# Reading a binding surface on MecI, one mutation at a time

Target, methicillin resistance regulatory protein MecI (possibly one domain of it): MLELTNTEQVIMKCIWEIGDNVAVADLLERLKTEYGKEYARTTISVFMSYLRDKGYVTYEKRSHAYVYKPLISEQDYQKELMKRYQKTSFSGSAVEFIRAYLDSQELTAEDLEAIRELVEKKQQEVK

Starting binder, an antibody Fv with VH and VL: VH: EVQLVESGGGLVQPGGSLRLSCAASEITLSGAFLRWVRQAPGKGLEWVSDIDPFGDTYYADSVKGRFSISRDNSKNTMYLQMSDLRAEDTAVYYCARIIVIDDVIYSVWGQGTTVTVSS VL: DIQMTQSPASLSASVGDRVTISCQASQDIEKFVNWYQHKPGRAPKLLIFDSNNLQTGVPSRFSGSGSGTHFTLTISSLQPEDIATYYCLQEYTYPPTFGGGTKVEIK

## The site

MecI represses methicillin-resistance genes in staphylococci. Binder residues carry the prefix H: or L: for heavy or light chain; target residues have none. Numbering runs sequentially along each chain shown.

Every structure and every effect on binding described here is computed by a prediction model, not measured at the bench, and whether any of these designs really binds is unknown.

The modelled site is mostly helix, from R41 to D53, with T7 and K32 nearby. A loop (E38, Y39, A40) lies on one side and strands bearing Y59, Y66 and Y68 on another. In the starting model, H:F54 sits among M48, S49, R52 and the three strand tyrosines. H:V100 covers T43, V46 and F47. Acidic side chains meet lysines: H:D56 with K61, H:D103 with K37, L:E30 with K32. L:F32 rests on the loop.

## Charge on CDR-H2, and the tip of CDR-L1

Trial 1. What happens when H:D52I and H:D56R in CDR-H2 are combined with H:D102S in CDR-H3?

Prediction: this is expected to be a far weaker binder, so the best design so far is still the start. H:D56 had paired with K61 and rested on Y66, while H:D52 and H:D102 made only slight contacts. The new model has no dependable pose to read. One likely factor is that arginine at H:56 sets positive charge against K61.

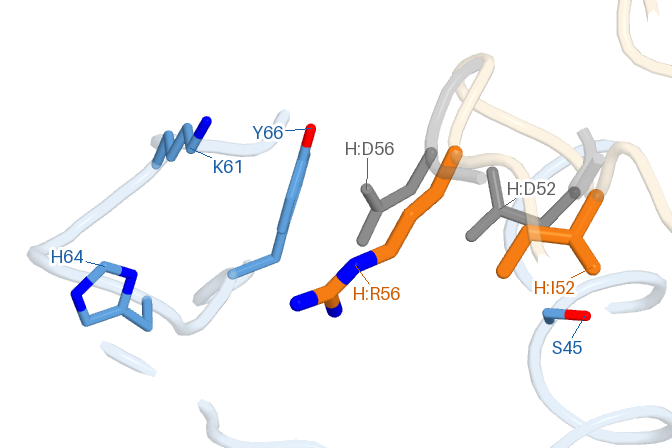
Close-up of H:D56R and H:D52I with target residues S45, K61, H64 and Y66; old side chains are gray, new ones orange and the target's blue. Dashes in these pictures mark polar contacts in a single prediction; the description keeps to bonds found in a majority of the models.

Trial 2. Can H:D56E, which keeps the acid but lengthens it, work alongside L:F32L in CDR-L1?

Prediction: binding is essentially unchanged, and the start remains the best design so far. H:E56 still rests on Y66 but loses the salt bridge to K61. L:L32 keeps Y39 and A40 and gives up E38, while L:E30 now contacts K32 and E38. Leucine is smaller than phenylalanine yet still greasy, which may be why the loop contact largely survives.

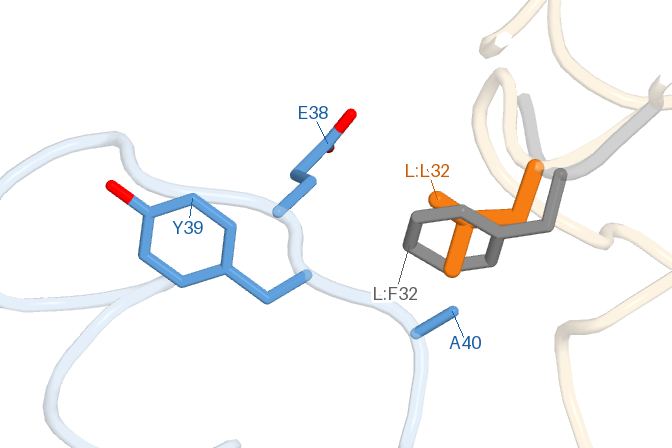
Close-up of L:F32L with target residues E38, Y39 and A40.

Trial 3. What if the same pair, H:D56E and L:F32L, is joined by H:I99T in CDR-H3?

Prediction: the trio ranks higher than the start and becomes the best design so far. H:E56 now pairs with K61, packs against it and Y66, and adds a backbone hydrogen bond to Y66. L:L32 again covers Y39 and A40. Since the pair alone changed little, the comparison points to H:I99T. Its own contacts do not show why: both isoleucine and threonine only graze V46 and Y50.

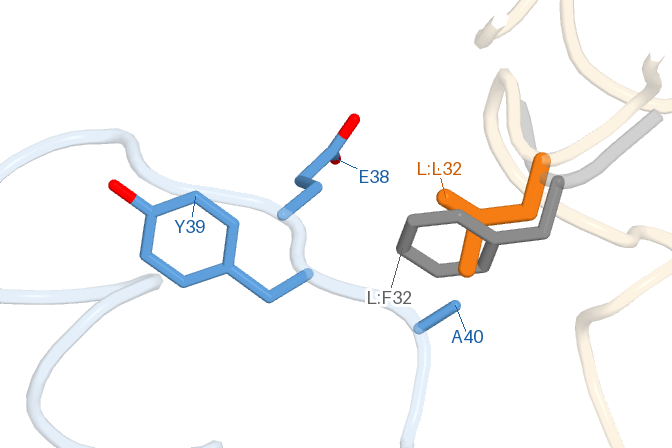
Close-up of L:F32L with target residues E38, Y39 and A40.

Trial 4. How much side chain does CDR-H2 need here, if H:D52S and H:E56G trim it in two places?

Prediction: affinity decreases sharply, and the trio from trial 3 is kept. H:D52 had a hydrogen bond to Y66, and H:S52 reaches nothing steadily. H:G56 merely grazes Y66, with the K61 salt bridge gone, and the backbone bond from H:P53 to R52 disappears too. Glycine has no side chain to carry a charge, which probably contributes.

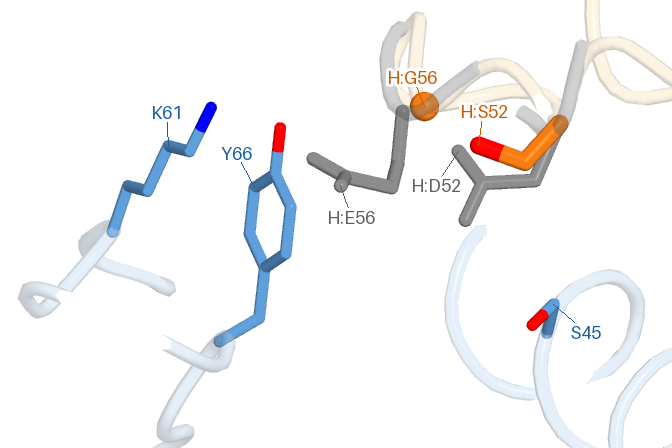
Close-up of H:E56G and H:D52S with target residues S45, K61 and Y66.

## CDR-H3 against the helix

Trial 5. Do residues with only faint contacts matter, when H:I98M and H:I105S in CDR-H3 are made with L:K31T in CDR-L1?

Prediction: the triple mutant ranks far lower, leaving the best design so far in place. Beforehand, H:I98 brushed V46, H:I105 brushed T43 and L:K31 brushed E38. Afterwards the complex cannot be placed reliably. Such slight contacts do not explain so large a drop, and nothing here separates the three mutations.

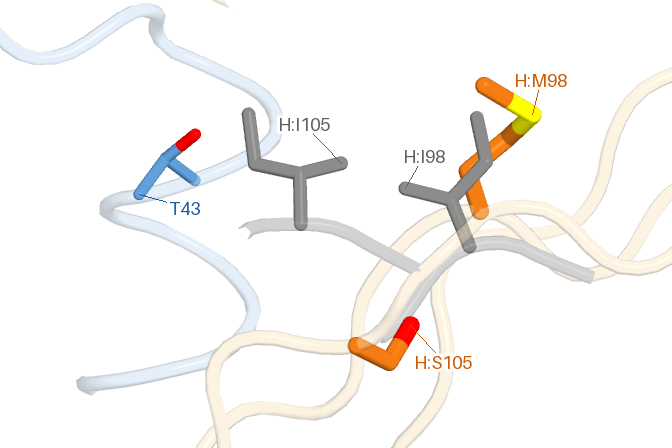
Close-up of H:I98M and H:I105S, laid onto the earlier design's pose, with target residue T43.

Trial 6. Could greasier side chains replace polar ones, with H:E56L in CDR-H2 and H:T99Y and H:D103F in CDR-H3?

Prediction: binding is greatly reduced, and the design is not carried forward. H:E56 had paired with K61, and H:D103 with K37 while also hydrogen-bonding to T7. The variant yields no trustworthy pose. Leucine and phenylalanine cannot answer a lysine's charge, a plausible part of the loss, though the larger H:Y99 may share the blame.

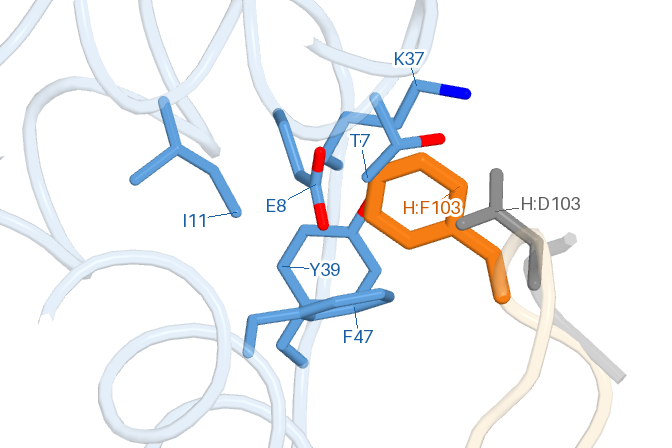
Close-up of H:D103F, laid onto the earlier design's pose, with target residues T7, E8, I11, K37, Y39 and F47.

## The aromatic side chain at H:54

Trial 7. Would one extra hydroxyl help in CDR-H2, as H:F54Y, tested with L:Y94W in CDR-L3?

Prediction: the pair is expected to be a much weaker binder, so the best design so far stands. H:Y54 keeps all the packing of H:F54 and even gains side-chain hydrogen bonds to the backbone of M48 and S49. Meanwhile H:P53 loses its backbone bond to R52, H:E56 loses its own to Y66, and L:W94 no longer touches T42. The added polar group may disturb its neighbours, but these contacts do not account for the size of the fall.

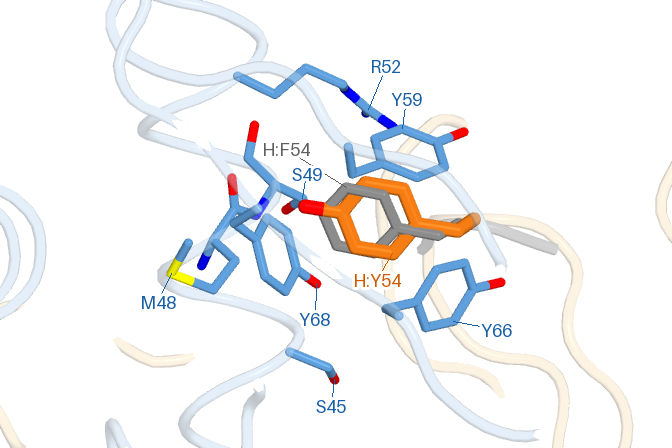
Close-up of H:F54Y with target residues S45, M48, S49, R52, Y59, Y66 and Y68.

Trial 8. What if the same position carries a charge, H:F54R, while H:F33L changes CDR-H1?

Prediction: affinity decreases by a large margin, and nothing is carried forward. H:F54 had packed among M48, S49, R52 and the strand tyrosines, and H:F33 on T42. No clear pose replaces them. Arginine would bring positive charge close to R52, a likely handicap, although H:F33L could contribute as well.

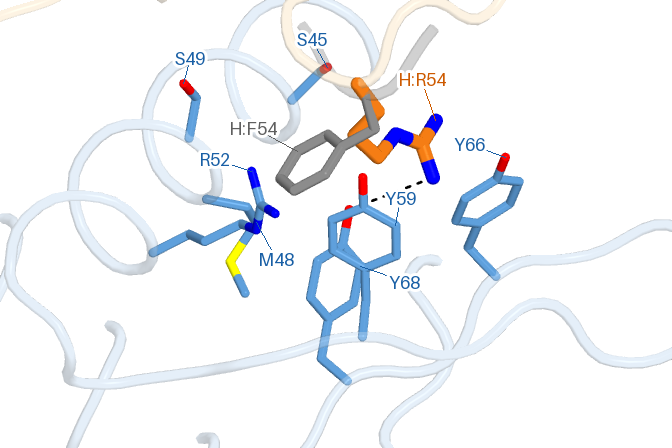
Close-up of H:F54R with target residues S45, M48, S49, R52, Y59, Y66 and Y68.

## The light-chain edge and H:58

Trial 9. Can the light chain be retuned with L:L32I in CDR-L1 plus L:E91V and L:Y94E in CDR-L3?

Prediction: the trio binds more weakly, a plain loss rather than a collapse, and the best design so far is unchanged. L:I32 trades Y39 for E38 while keeping A40. L:V91 gains a firmer contact with A40, but L:E94 loses its faint touch on T42. Two heavy-chain backbone bonds, H:P53 to R52 and H:E56 to Y66, also vanish. Isoleucine is as greasy as leucine, so shape may matter at L:32, but the trial cannot isolate it.

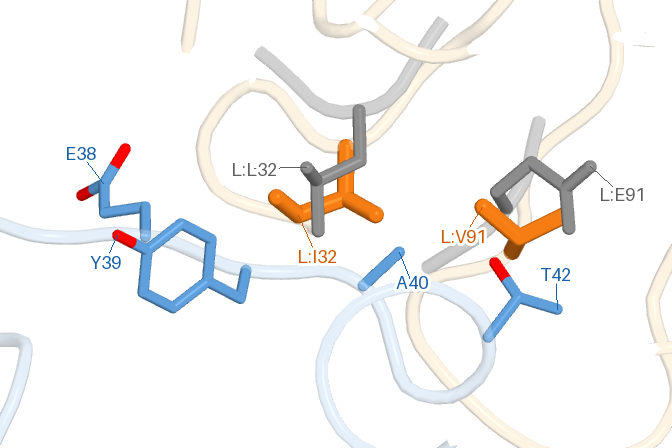
Close-up of L:L32I and L:E91V with target residues E38, Y39, A40 and T42.

Trial 10. What does removing a hydroxyl do in CDR-H2, with H:Y58F as the only mutation?

Prediction: this design is expected to be a stronger binder and becomes the best design so far. H:Y58 had no steady contact, whereas H:F58 packs against R41. H:E56 shifts its salt bridge from K61 to R41, and L:Y94 packs on R41 too. Backbone bonds from H:P53 and H:E56 are lost along the way. A plausible reading is that R41, flanked by aromatic rings and an acid, repays that cost.

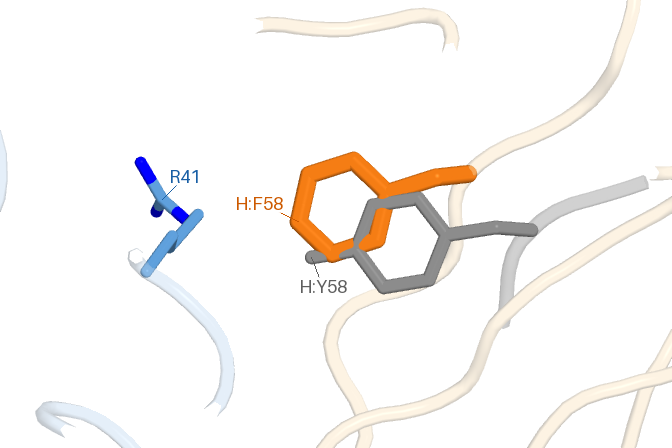
Close-up of H:Y58F with target residue R41.

## The heavy-chain centre and CDR-L1

Trial 11. With H:F58 in place, how do H:F33L in CDR-H1 and H:F54Y in CDR-H2 fare together?

Prediction: they rank far lower, and the H:Y58F design is retained. H:L33 keeps T42 but drops S45. H:Y54 again holds its packing and bonds to the backbone of M48 and S49, and H:D103 gains Y39. Against this, H:F58 leaves R41. The smaller, non-aromatic leucine may cover less of the helix, but the shares of the two mutations stay unknown.

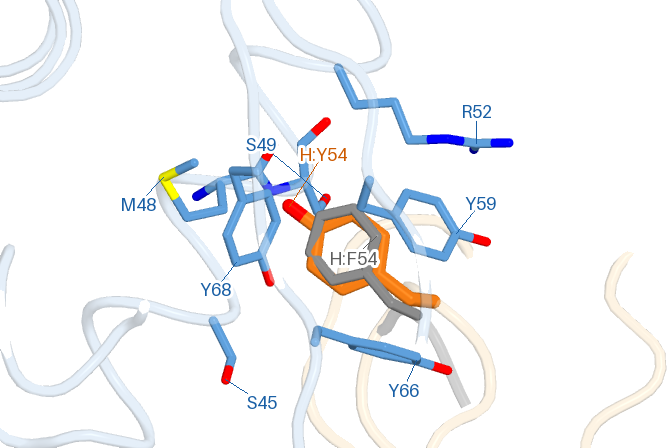
Close-up of H:F54Y with target residues S45, M48, S49, R52, Y59, Y66 and Y68.

Trial 12. Will acids serve in the middle of the surface, as H:F33E and H:P53E, with L:Y94V at the edge?

Prediction: binding is severely reduced, so the best design so far stays. H:F33 had packed on T42 and S45, H:P53 on S45 and S49, and L:Y94 on R41. The model offers no settled pose afterwards. Charged glutamates probably make poor substitutes for packing side chains, and valine has no ring to set against R41.

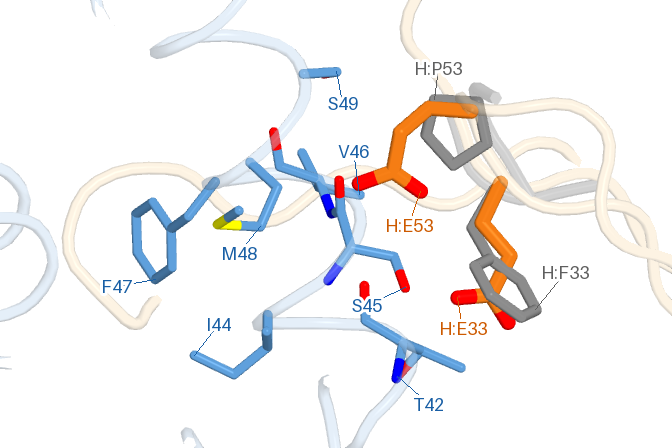
Close-up of H:F33E and H:P53E, laid onto the earlier design's pose, with target residues T42, I44, S45, V46, F47, M48 and S49.

Trial 13. Is greasiness enough at H:54, if H:F54L is paired with a charge reversal, L:E30K, in CDR-L1?

Prediction: the pair is a far weaker binder, and neither mutation is kept. H:L54 loses M48 and S49, though it still packs on R52 and the tyrosines and gains a backbone bond to Y66. L:K30 swaps a salt bridge with K32 for a clash of like charges. H:F58 also leaves R41, while H:P53 gains V46. Lost bulk and lost charge pairing are both reasonable suspects.

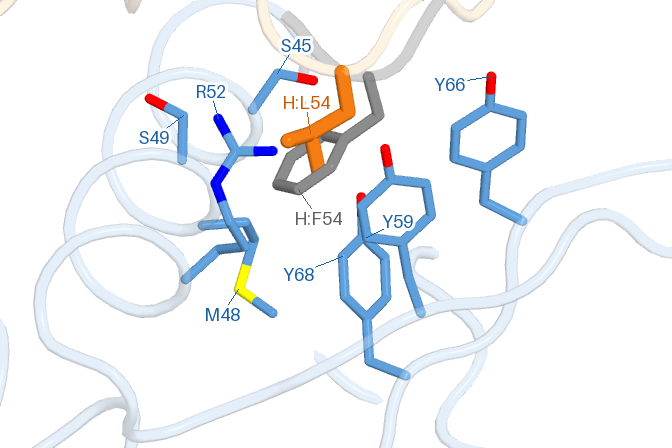
Close-up of H:F54L with target residues S45, M48, S49, R52, Y59, Y66 and Y68.

Trial 14. What follows from H:F33Y in CDR-H1 together with H:T99I, which restores the starting residue in CDR-H3?

Prediction: affinity decreases strongly, and the best design so far holds. H:F33 had packed on T42 and S45, and H:T99 had only grazed V46 and Y50. The new pose is too uncertain to compare. The H:99 result agrees with trial 3, where threonine was favored, while tyrosine's added hydroxyl may not suit H:33; the two effects remain entangled.

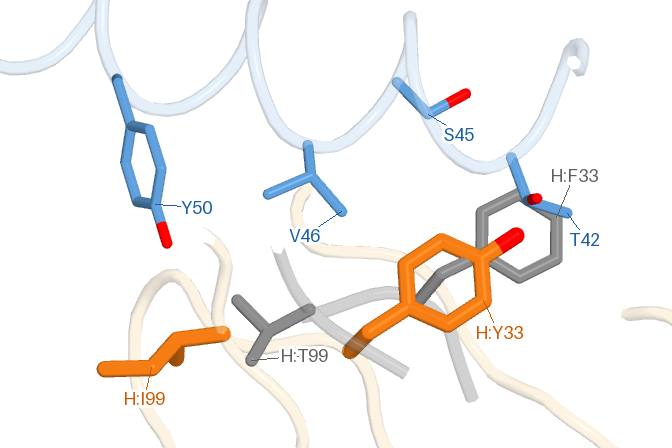
Close-up of H:F33Y and H:T99I with target residues T42, S45, V46 and Y50.

Trial 15. Can CDR-H2 take H:P53R if H:E56D shortens the neighbouring acid?

Prediction: the double mutant ranks far lower and is dropped. H:P53 had packed on S45 and S49, and H:E56 had paired with R41 while resting on Y66. No reliable arrangement emerges. Aspartate keeps the charge but is shorter, and arginine adds positive charge near R52; either could hurt.

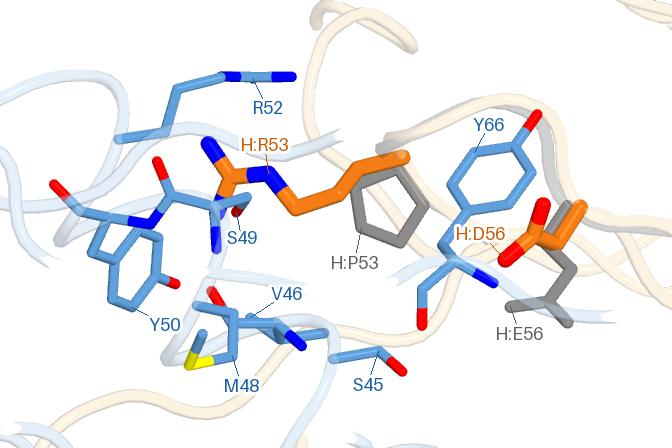
Close-up of H:P53R and H:E56D, laid onto the earlier design's pose, with target residues S45, V46, M48, S49, Y50, R52 and Y66.

Trial 16. What does L:L32S, alone in CDR-L1, reveal about the loop contact?

Prediction: binding is much weaker, and leucine stays. L:L32 had packed on Y39 and A40, and with serine the model loses confidence in the whole pose. With no other mutation present, the loss belongs to this one. Serine is small and polar, so it probably cannot supply the greasy contact.

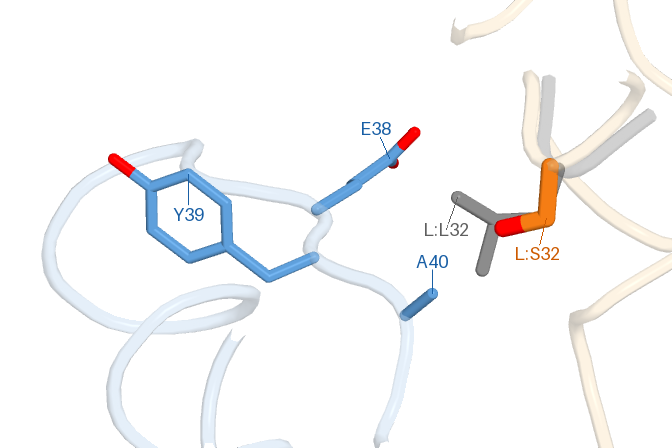
Close-up of L:L32S with target residues E38, Y39 and A40.

## CDR-H1 at the end of the helix

Trial 17. What can CDR-H1 add through H:L29F and H:G31N?

Prediction: the pair binds more tightly and becomes the best design so far. H:G31 had offered only a backbone hydrogen bond to S49; H:N31 hydrogen-bonds to S49 and D53 and packs on Y50. Backbone bonds from H:S30 and H:P53 to R52 appear as well. Asparagine's polar side chain plausibly suits this spot. H:F29 touches nothing steadily, as H:L29 did, so its share is unclear.

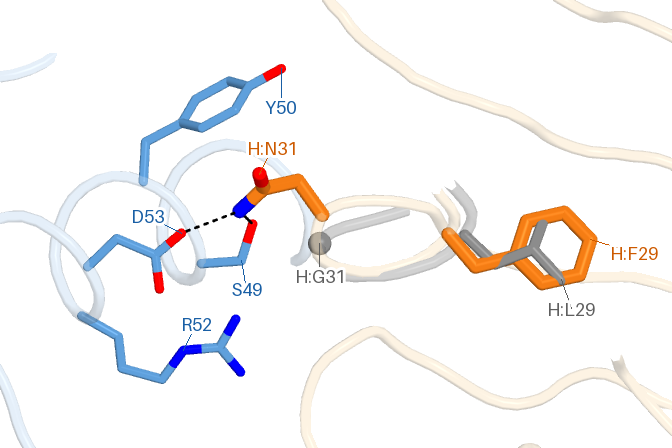
Close-up of H:G31N and H:L29F with target residues S49, Y50, R52 and D53.

This last design is the overall best, predicted to bind far more tightly than the start.

Final binder, VH and VL: VH: EVQLVESGGGLVQPGGSLRLSCAASEITFSNAFLRWVRQAPGKGLEWVSDIDPFGETFYADSVKGRFSISRDNSKNTMYLQMSDLRAEDTAVYYCARITVIDDVIYSVWGQGTTVTVSS VL: DIQMTQSPASLSASVGDRVTISCQASQDIEKLVNWYQHKPGRAPKLLIFDSNNLQTGVPSRFSGSGSGTHFTLTISSLQPEDIATYYCLQEYTYPPTFGGGTKVEIK

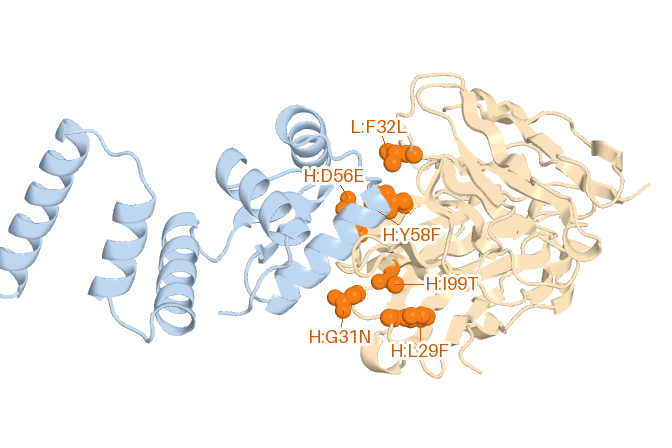
The whole final complex, with the target pale blue, the binder pale orange, and side chains that differ from the start as orange spheres.

## What this target wants from a binder

The predictions favor an aromatic, uncharged centre on the heavy chain. Keep phenylalanine at H:54, among M48, S49, R52 and the strand tyrosines: tyrosine, leucine and arginine all came with large predicted losses, though always beside another mutation. Phenylalanine at H:33 and proline at H:53 carry the same advice and the same doubt. H:V100, never varied, covers T43, V46 and F47 throughout.

Around that centre, match the target's positive charges. Glutamate at H:56 can pair with K61 or R41, and L:E30 pairs with K32; avoid lysine or arginine there. H:D103 also looks worth keeping near T7 and K37. Phenylalanine at H:58, tested alone, is favored against R41.

At L:32, leucine suits Y39 and A40, and serine, also tested alone, does not. Threonine is favored at H:99, for reasons the contacts leave open. At H:31, asparagine is a promising partner for S49 and D53, with the credit still shared with H:F29.